Client: The target is an acylphosphatase from Chloroflexota, with this sequence: MNNNSLLPENKQIHLFIDGRVQEVGFRYFVYDFAQQNGLSGWVRNRSNGQVEVLAEGSTEALTNLLNLVKQGPSSSVVTEIKFEWSDAERRYSQFSMLVTE

The starting nanobody, numbered sequentially along its chain, is: EVQLVESGGGLVQTGGSLRLSCTASGSISSFGFMGWYRQVPGTQYELVAGILDETITYYEDSVKGRFTISRDNAKNTLYLQMNSLKPEDTGMYYCAGANPKTFRHSWGQGTQVTVSS

Consultant: Every structure and outcome here reflects how a computer model sees the interface, and none is a laboratory measurement.

Client: What does Y58D do in the binder's CDR2?

Consultant: It is expected to reduce affinity. Tyr58 lies against the target's Phe83, Glu84 and Trp85. Asp58 still touches the first two and forms a hydrogen bond to the Trp85 backbone, while the binder's Phe33 picks up contact with Trp85. Placing a negative charge beside Glu84 and two aromatic rings may cost more than those contacts return. The starting design remains the reference.

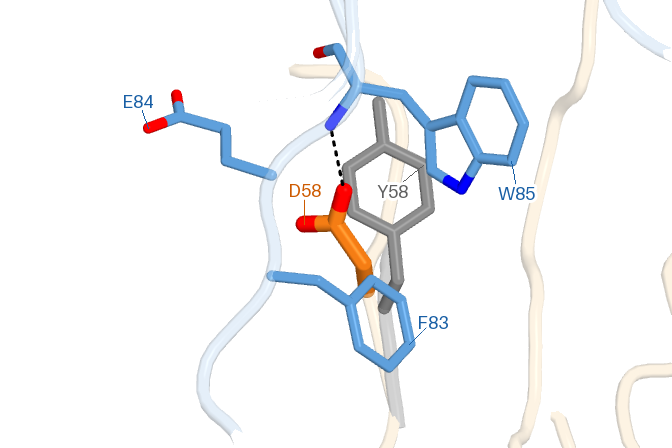
Y58D is shown beside the target's Phe83, Glu84 and Trp85, with the old side chain gray, the new one orange and target residues blue. The close-ups each come from a single predicted structure, whose polar contacts are dashed; some don't hold up in repeat predictions, and the text doesn't count them.

Client: And the opposite charge, Y58R?

Consultant: That mutant is expected to be a much weaker binder. The nanobody docks differently, and Arg58 leaves the Phe83 to Trp85 stretch for the target's Tyr28 and a salt bridge with its Asp32. I infer that a long, charged side chain suits the original site poorly, and that the new salt bridge is no substitute for that site.

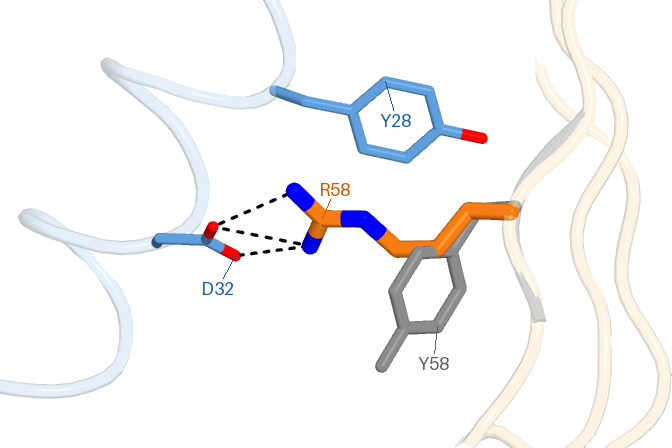
Y58R is shown near the target's Tyr28 and Asp32, with the old binder laid onto the new pose.

Client: What about G32N in CDR1 together with H105M in CDR3?

Consultant: The pair is expected to reduce affinity sharply. In the reference, Gly32 only grazes the target's Asn67, while His105 rests on its Glu60 and Thr63 and hydrogen bonds to Asn64. The mutant cannot be placed reliably on the target. Asparagine may crowd position 32, and methionine lacks histidine's polar ring, but I cannot separate the two effects.

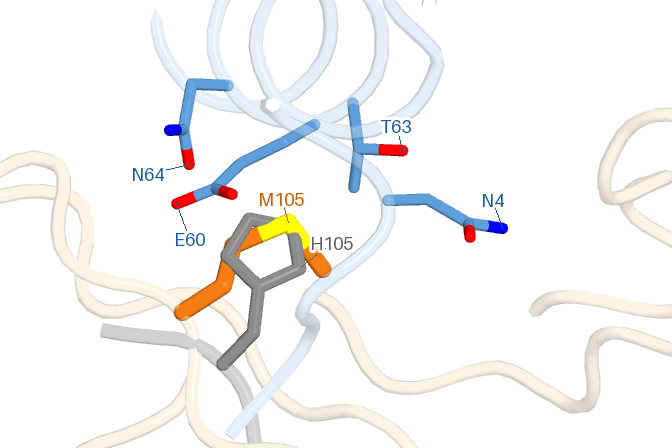
H105M is shown with the target's Asn4, Glu60, Thr63 and Asn64.

Client: How does A98E fare in CDR3?

Consultant: A far weaker binder is expected. Ala98 hydrogen bonds through its backbone to the target's Asn67, which holds its small side chain near that helix. With glutamate, no dependable binding arrangement emerges. A longer, charged group probably has too little room and too little water around it there.

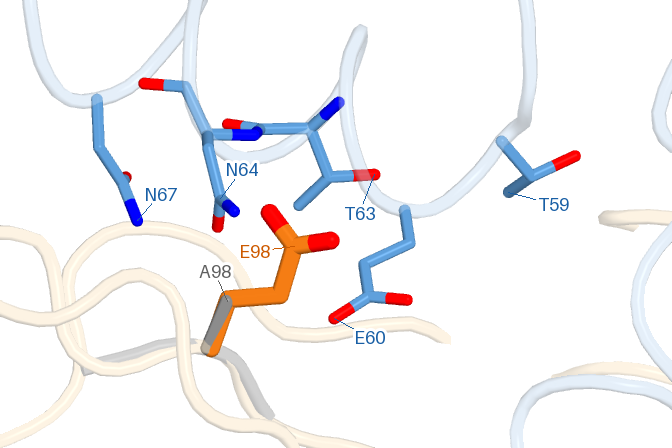
A98E is shown laid onto the earlier design's pose, with the target's Thr59, Glu60, Thr63, Asn64 and Asn67.

Client: What happens with G32D alone?

Consultant: It too is expected to reduce affinity greatly. The light touch between Gly32 and the target's Asn67 gives way to a complex too uncertain to interpret. Glycine can matter without making much contact, since it takes little space and allows unusual backbone angles. Either property could help CDR1 sit properly.

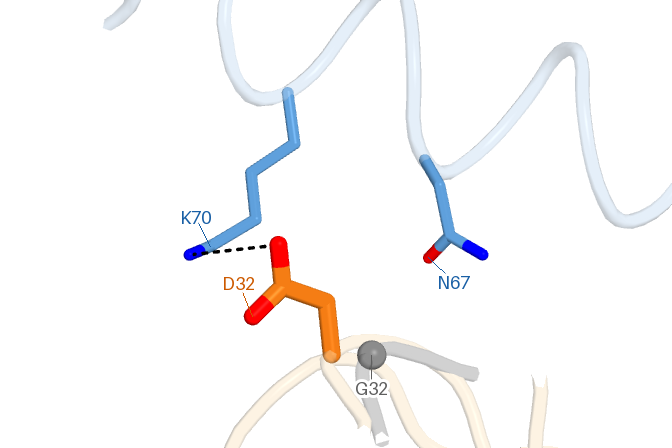
G32D is shown with the target's Asn67 and Lys70.

Client: Suppose we combine I56F in CDR2 with P100T in CDR3.

Consultant: Expected affinity is essentially unchanged. Ile56 touches the target's Lys70 and Phe83, whereas Phe56 keeps Lys70 and exchanges Phe83 for Glu80. Pro100 sits against the target's Asn67, which Thr100 hardly reaches. Elsewhere, the binder's His105 trades packing for a hydrogen bond with Thr63, its Trp107 gains Leu6, and its Gln44 loses Pro8. Both positions may be tolerant, or the effects may cancel. The reference is still the starting design.

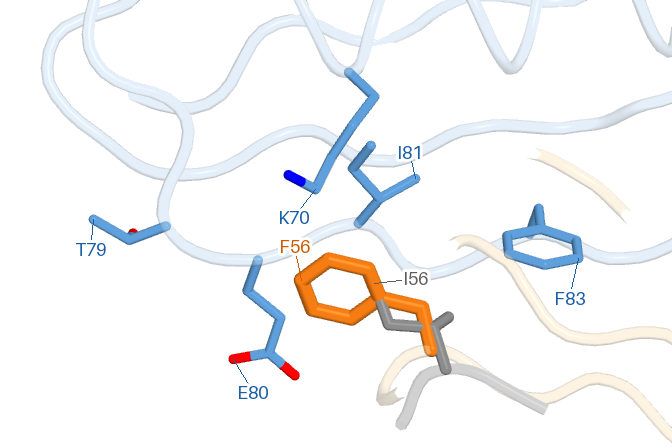
I56F is shown with the target's Lys70, Thr79, Glu80, Ile81 and Phe83.

Client: What does F103Y do in CDR3?

Consultant: This mutant is expected to be a stronger binder, and it becomes the reference. Tyr103 lies against the target's Phe33 and Asn64, just as phenylalanine does. The binder's Tyr37 loses contact with Leu7, and its His105 with Thr63, so the contacts do not explain the gain. The added hydroxyl might suit a partly polar setting, but no new hydrogen bond appears.

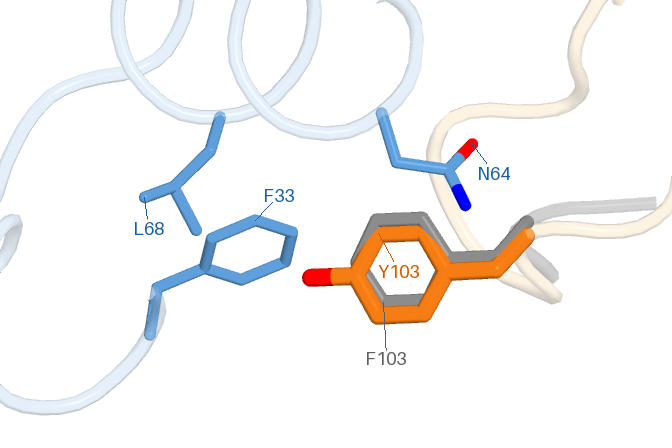
F103Y is shown with the target's Phe33, Asn64 and Leu68.

Client: And K101R, in the same loop?

Consultant: Binding is expected to stay about as strong. Neither lysine nor arginine makes lasting contact with the target, and the only addition is between the binder's Trp107 and the target's Asn3. Exchanging one positive side chain for another off the interface plausibly matters little. The reference keeps Lys101.

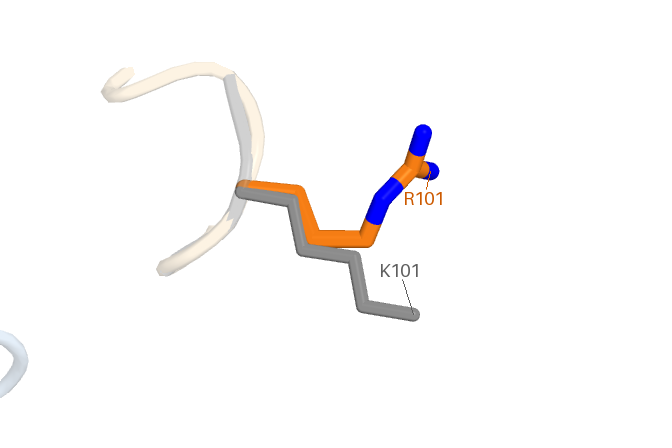
K101R is shown with no target residue close enough to be drawn.

Client: What about L52Y in CDR2?

Consultant: That substitution is expected to reduce affinity severely. Leu52 rests against the target's Lys70, whose long hydrocarbon stem makes a good partner for an aliphatic side chain. With tyrosine, the model finds no convincing way to seat the nanobody. The longer, rigid ring may not fit the space that leucine fills.

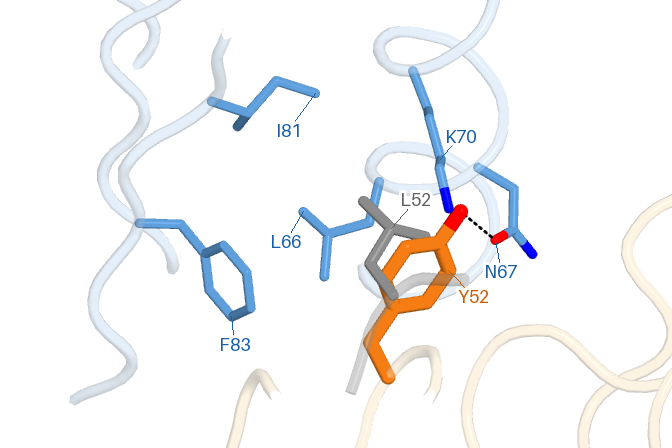
L52Y is shown with the target's Leu66, Asn67, Lys70, Ile81 and Phe83.

Client: How do F33M in CDR1 and A98L in CDR3 work together?

Consultant: They are expected to give a much weaker binder. In the reference, the binder's Phe33 lies on the target's Thr63 and Leu66, and both Phe33 and Ala98 hydrogen bond through their backbones to its Asn67. The mutant's placement is unreliable. Methionine gives up a flat ring and leucine adds bulk, so either could disturb that shared hold on Asn67.

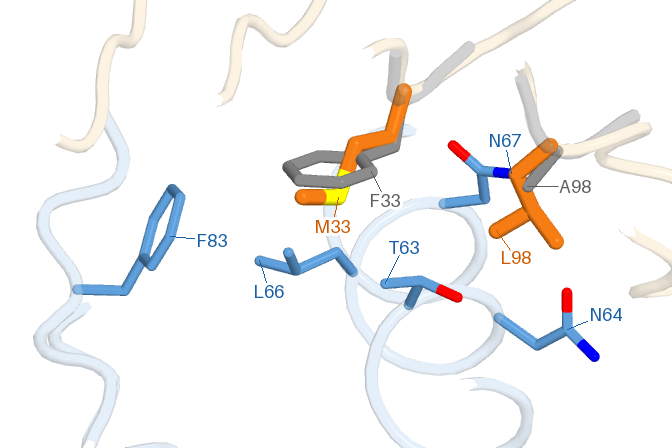
F33M and A98L are shown laid onto the earlier design's pose, with the target's Thr63, Asn64, Leu66, Asn67 and Phe83.

Client: What if the binder keeps a ring there, with F33H?

Consultant: A large drop in affinity is expected. Phenylalanine's contacts with the target's Thr63, Leu66 and Asn67 have no trustworthy counterpart, because the mutant's position is uncertain. Histidine is smaller and more polar, and probably covers the nonpolar surface around Leu66 poorly.

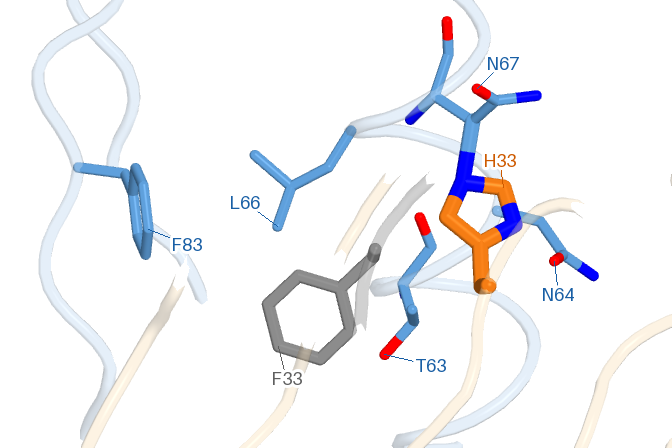
F33H is shown with the target's Thr63, Asn64, Leu66, Asn67 and Phe83.

Client: Back in CDR2, what does Y58G do?

Consultant: It is expected to enhance affinity. In the current reference, Tyr58 touches the target's Phe83 and Trp85 and hydrogen bonds to the Trp85 backbone. Gly58 only brushes those residues, but the binder's framework Leu47 gains a backbone hydrogen bond to Trp85. Removing the side chain may let the framework settle against this strand, without the charge that aspartate or arginine brings. The new reference carries Y58G and F103Y.

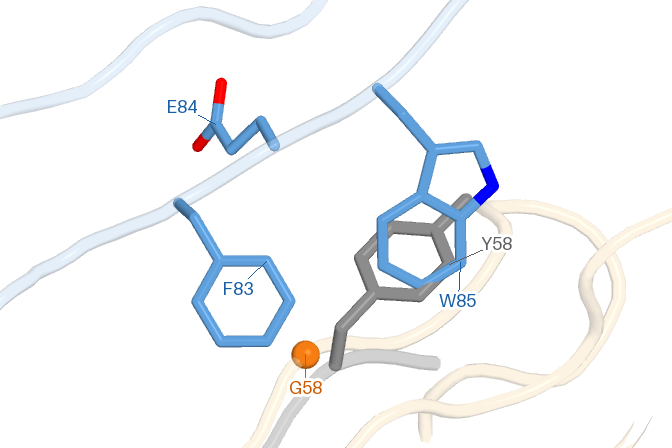
Y58G is shown with the target's Phe83, Glu84 and Trp85.

Client: How does G32D behave in this reference?

Consultant: Once again, the mutant is expected to be a far weaker binder. Where Gly32 skims the target's Asn67, Asp32 now forms a salt bridge with Lys70. The binder's Tyr37 gains Leu7 and its Tyr103 gains a backbone hydrogen bond to Asn64, but Leu52 loses Leu66, and His105 moves its hydrogen bond from Asn64 to Thr63. These contacts do not obviously account for so large a loss. The loop may need glycine more than it benefits from a charge pair.

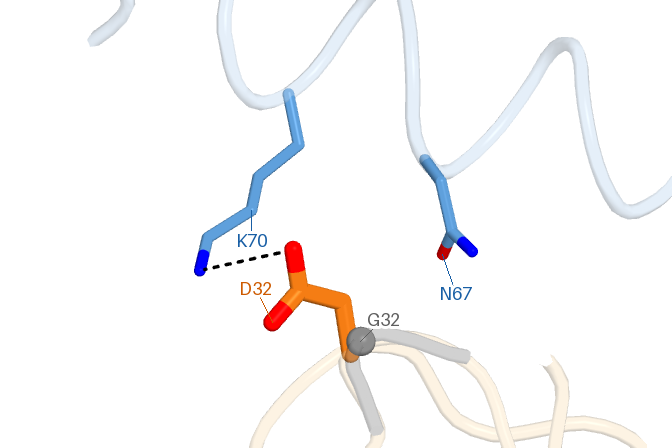
G32D is shown beside the target's Asn67 and Lys70.

Client: What about a larger ring in CDR1, F33W?

Consultant: Tryptophan is expected to reduce affinity substantially. Like phenylalanine, it touches the target's Thr63, Leu66 and Phe83 and keeps the backbone hydrogen bond to Asn67. However, the binder's Leu47 loses its hydrogen bond to Trp85, while its Tyr45 gains one with Leu6, backbone to backbone. The bigger ring may shift the framework. Taken with histidine, this suggests a site closely matched to phenylalanine.

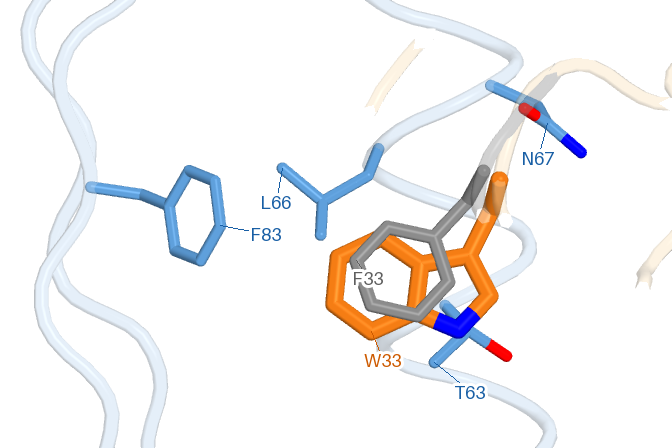
F33W is shown with the target's Thr63, Leu66, Asn67 and Phe83.

Client: And T57N in CDR2?

Consultant: A much weaker binder is expected. Threonine and asparagine both make only marginal contact with the target's Phe83. Farther away, the binder's Tyr37 gains Leu7, and its His105 switches hydrogen bond partners from Asn64 to Thr63. That hardly explains the result. Threonine's branched side chain favors an extended backbone, so it may support the shape of CDR2.

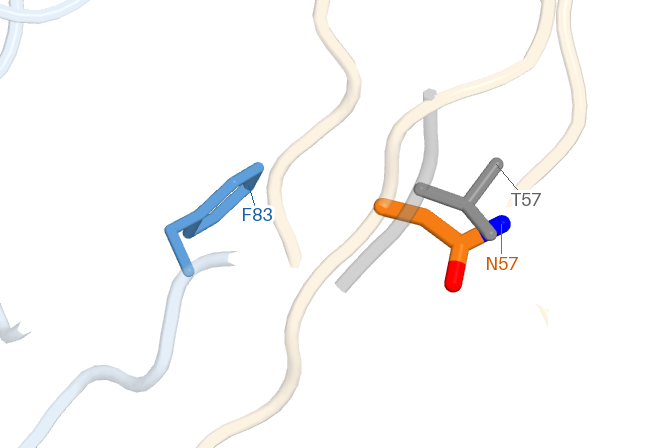
T57N is shown with the target's Phe83.

Client: What do Y103M and H105N do together in CDR3?

Consultant: They are expected to enhance affinity, and both enter the reference. Met103 keeps tyrosine's contacts with the target's Phe33 and Asn64 and adds a backbone hydrogen bond to Asn64. His105 touches the target's Glu60 and hydrogen bonds to Asn64; Asn105 stays against Glu60, adds a backbone hydrogen bond to it, and bonds to Thr63 in place of Asn64. The binder's Ala98 also gains contact with Thr63. A flexible methionine and a compact amide may fit this helix more closely, though neither can be credited separately.

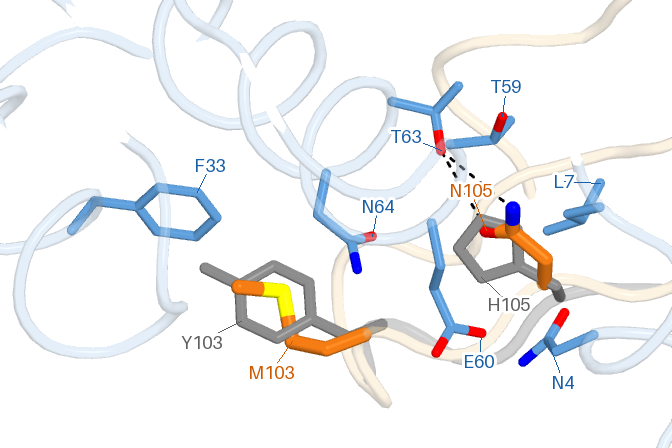
H105N and Y103M are shown with the target's Asn4, Leu7, Phe33, Thr59, Glu60, Thr63 and Asn64.

Client: Which design is best overall?

Consultant: The one with Y58G, F103M and H105N relative to the start. It is expected to be a much stronger binder than the starting design, and its interface is predicted with confidence. Its sequence is: EVQLVESGGGLVQTGGSLRLSCTASGSISSFGFMGWYRQVPGTQYELVAGILDETITGYEDSVKGRFTISRDNAKNTLYLQMNSLKPEDTGMYYCAGANPKTMRNSWGQGTQVTVSS

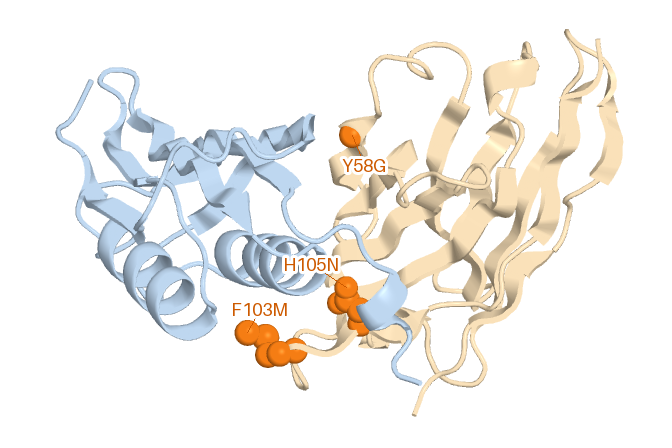
The whole final complex is shown with the target pale blue, the binder pale orange and the side chains that differ from the start as orange spheres.

Client: So what does this target want from a binder?

Consultant: The predictions favor a close fit along the target's helix from Thr59 to Lys70. The binder's Phe33 covers Thr63, Leu66 and Phe83, and joins a small Ala98 in holding Asn67 through backbone hydrogen bonds. Around the target's Lys70, they favor keeping the aliphatic Leu52 and the salt bridge from Asp53. In CDR3, the preferred pairing is a nonpolar Met103 against the target's Phe33 and Asn64 with a small, polar Asn105 at its Glu60 and Thr63.

At the target's Trp85, the predictions favor glycine at binder position 58, with Leu47 making the hydrogen bond. The framework's Tyr45 and Trp107 cover the target's Leu6 to Pro8.

On the binder, they argue against charge at 58 or 98, tyrosine at 52, and histidine or tryptophan at 33. They also favor leaving Gly32 and Thr57 alone, although both make little contact. Here, a snug fit and backbone hydrogen bonds appear to count for more than extra bulk or a new salt bridge.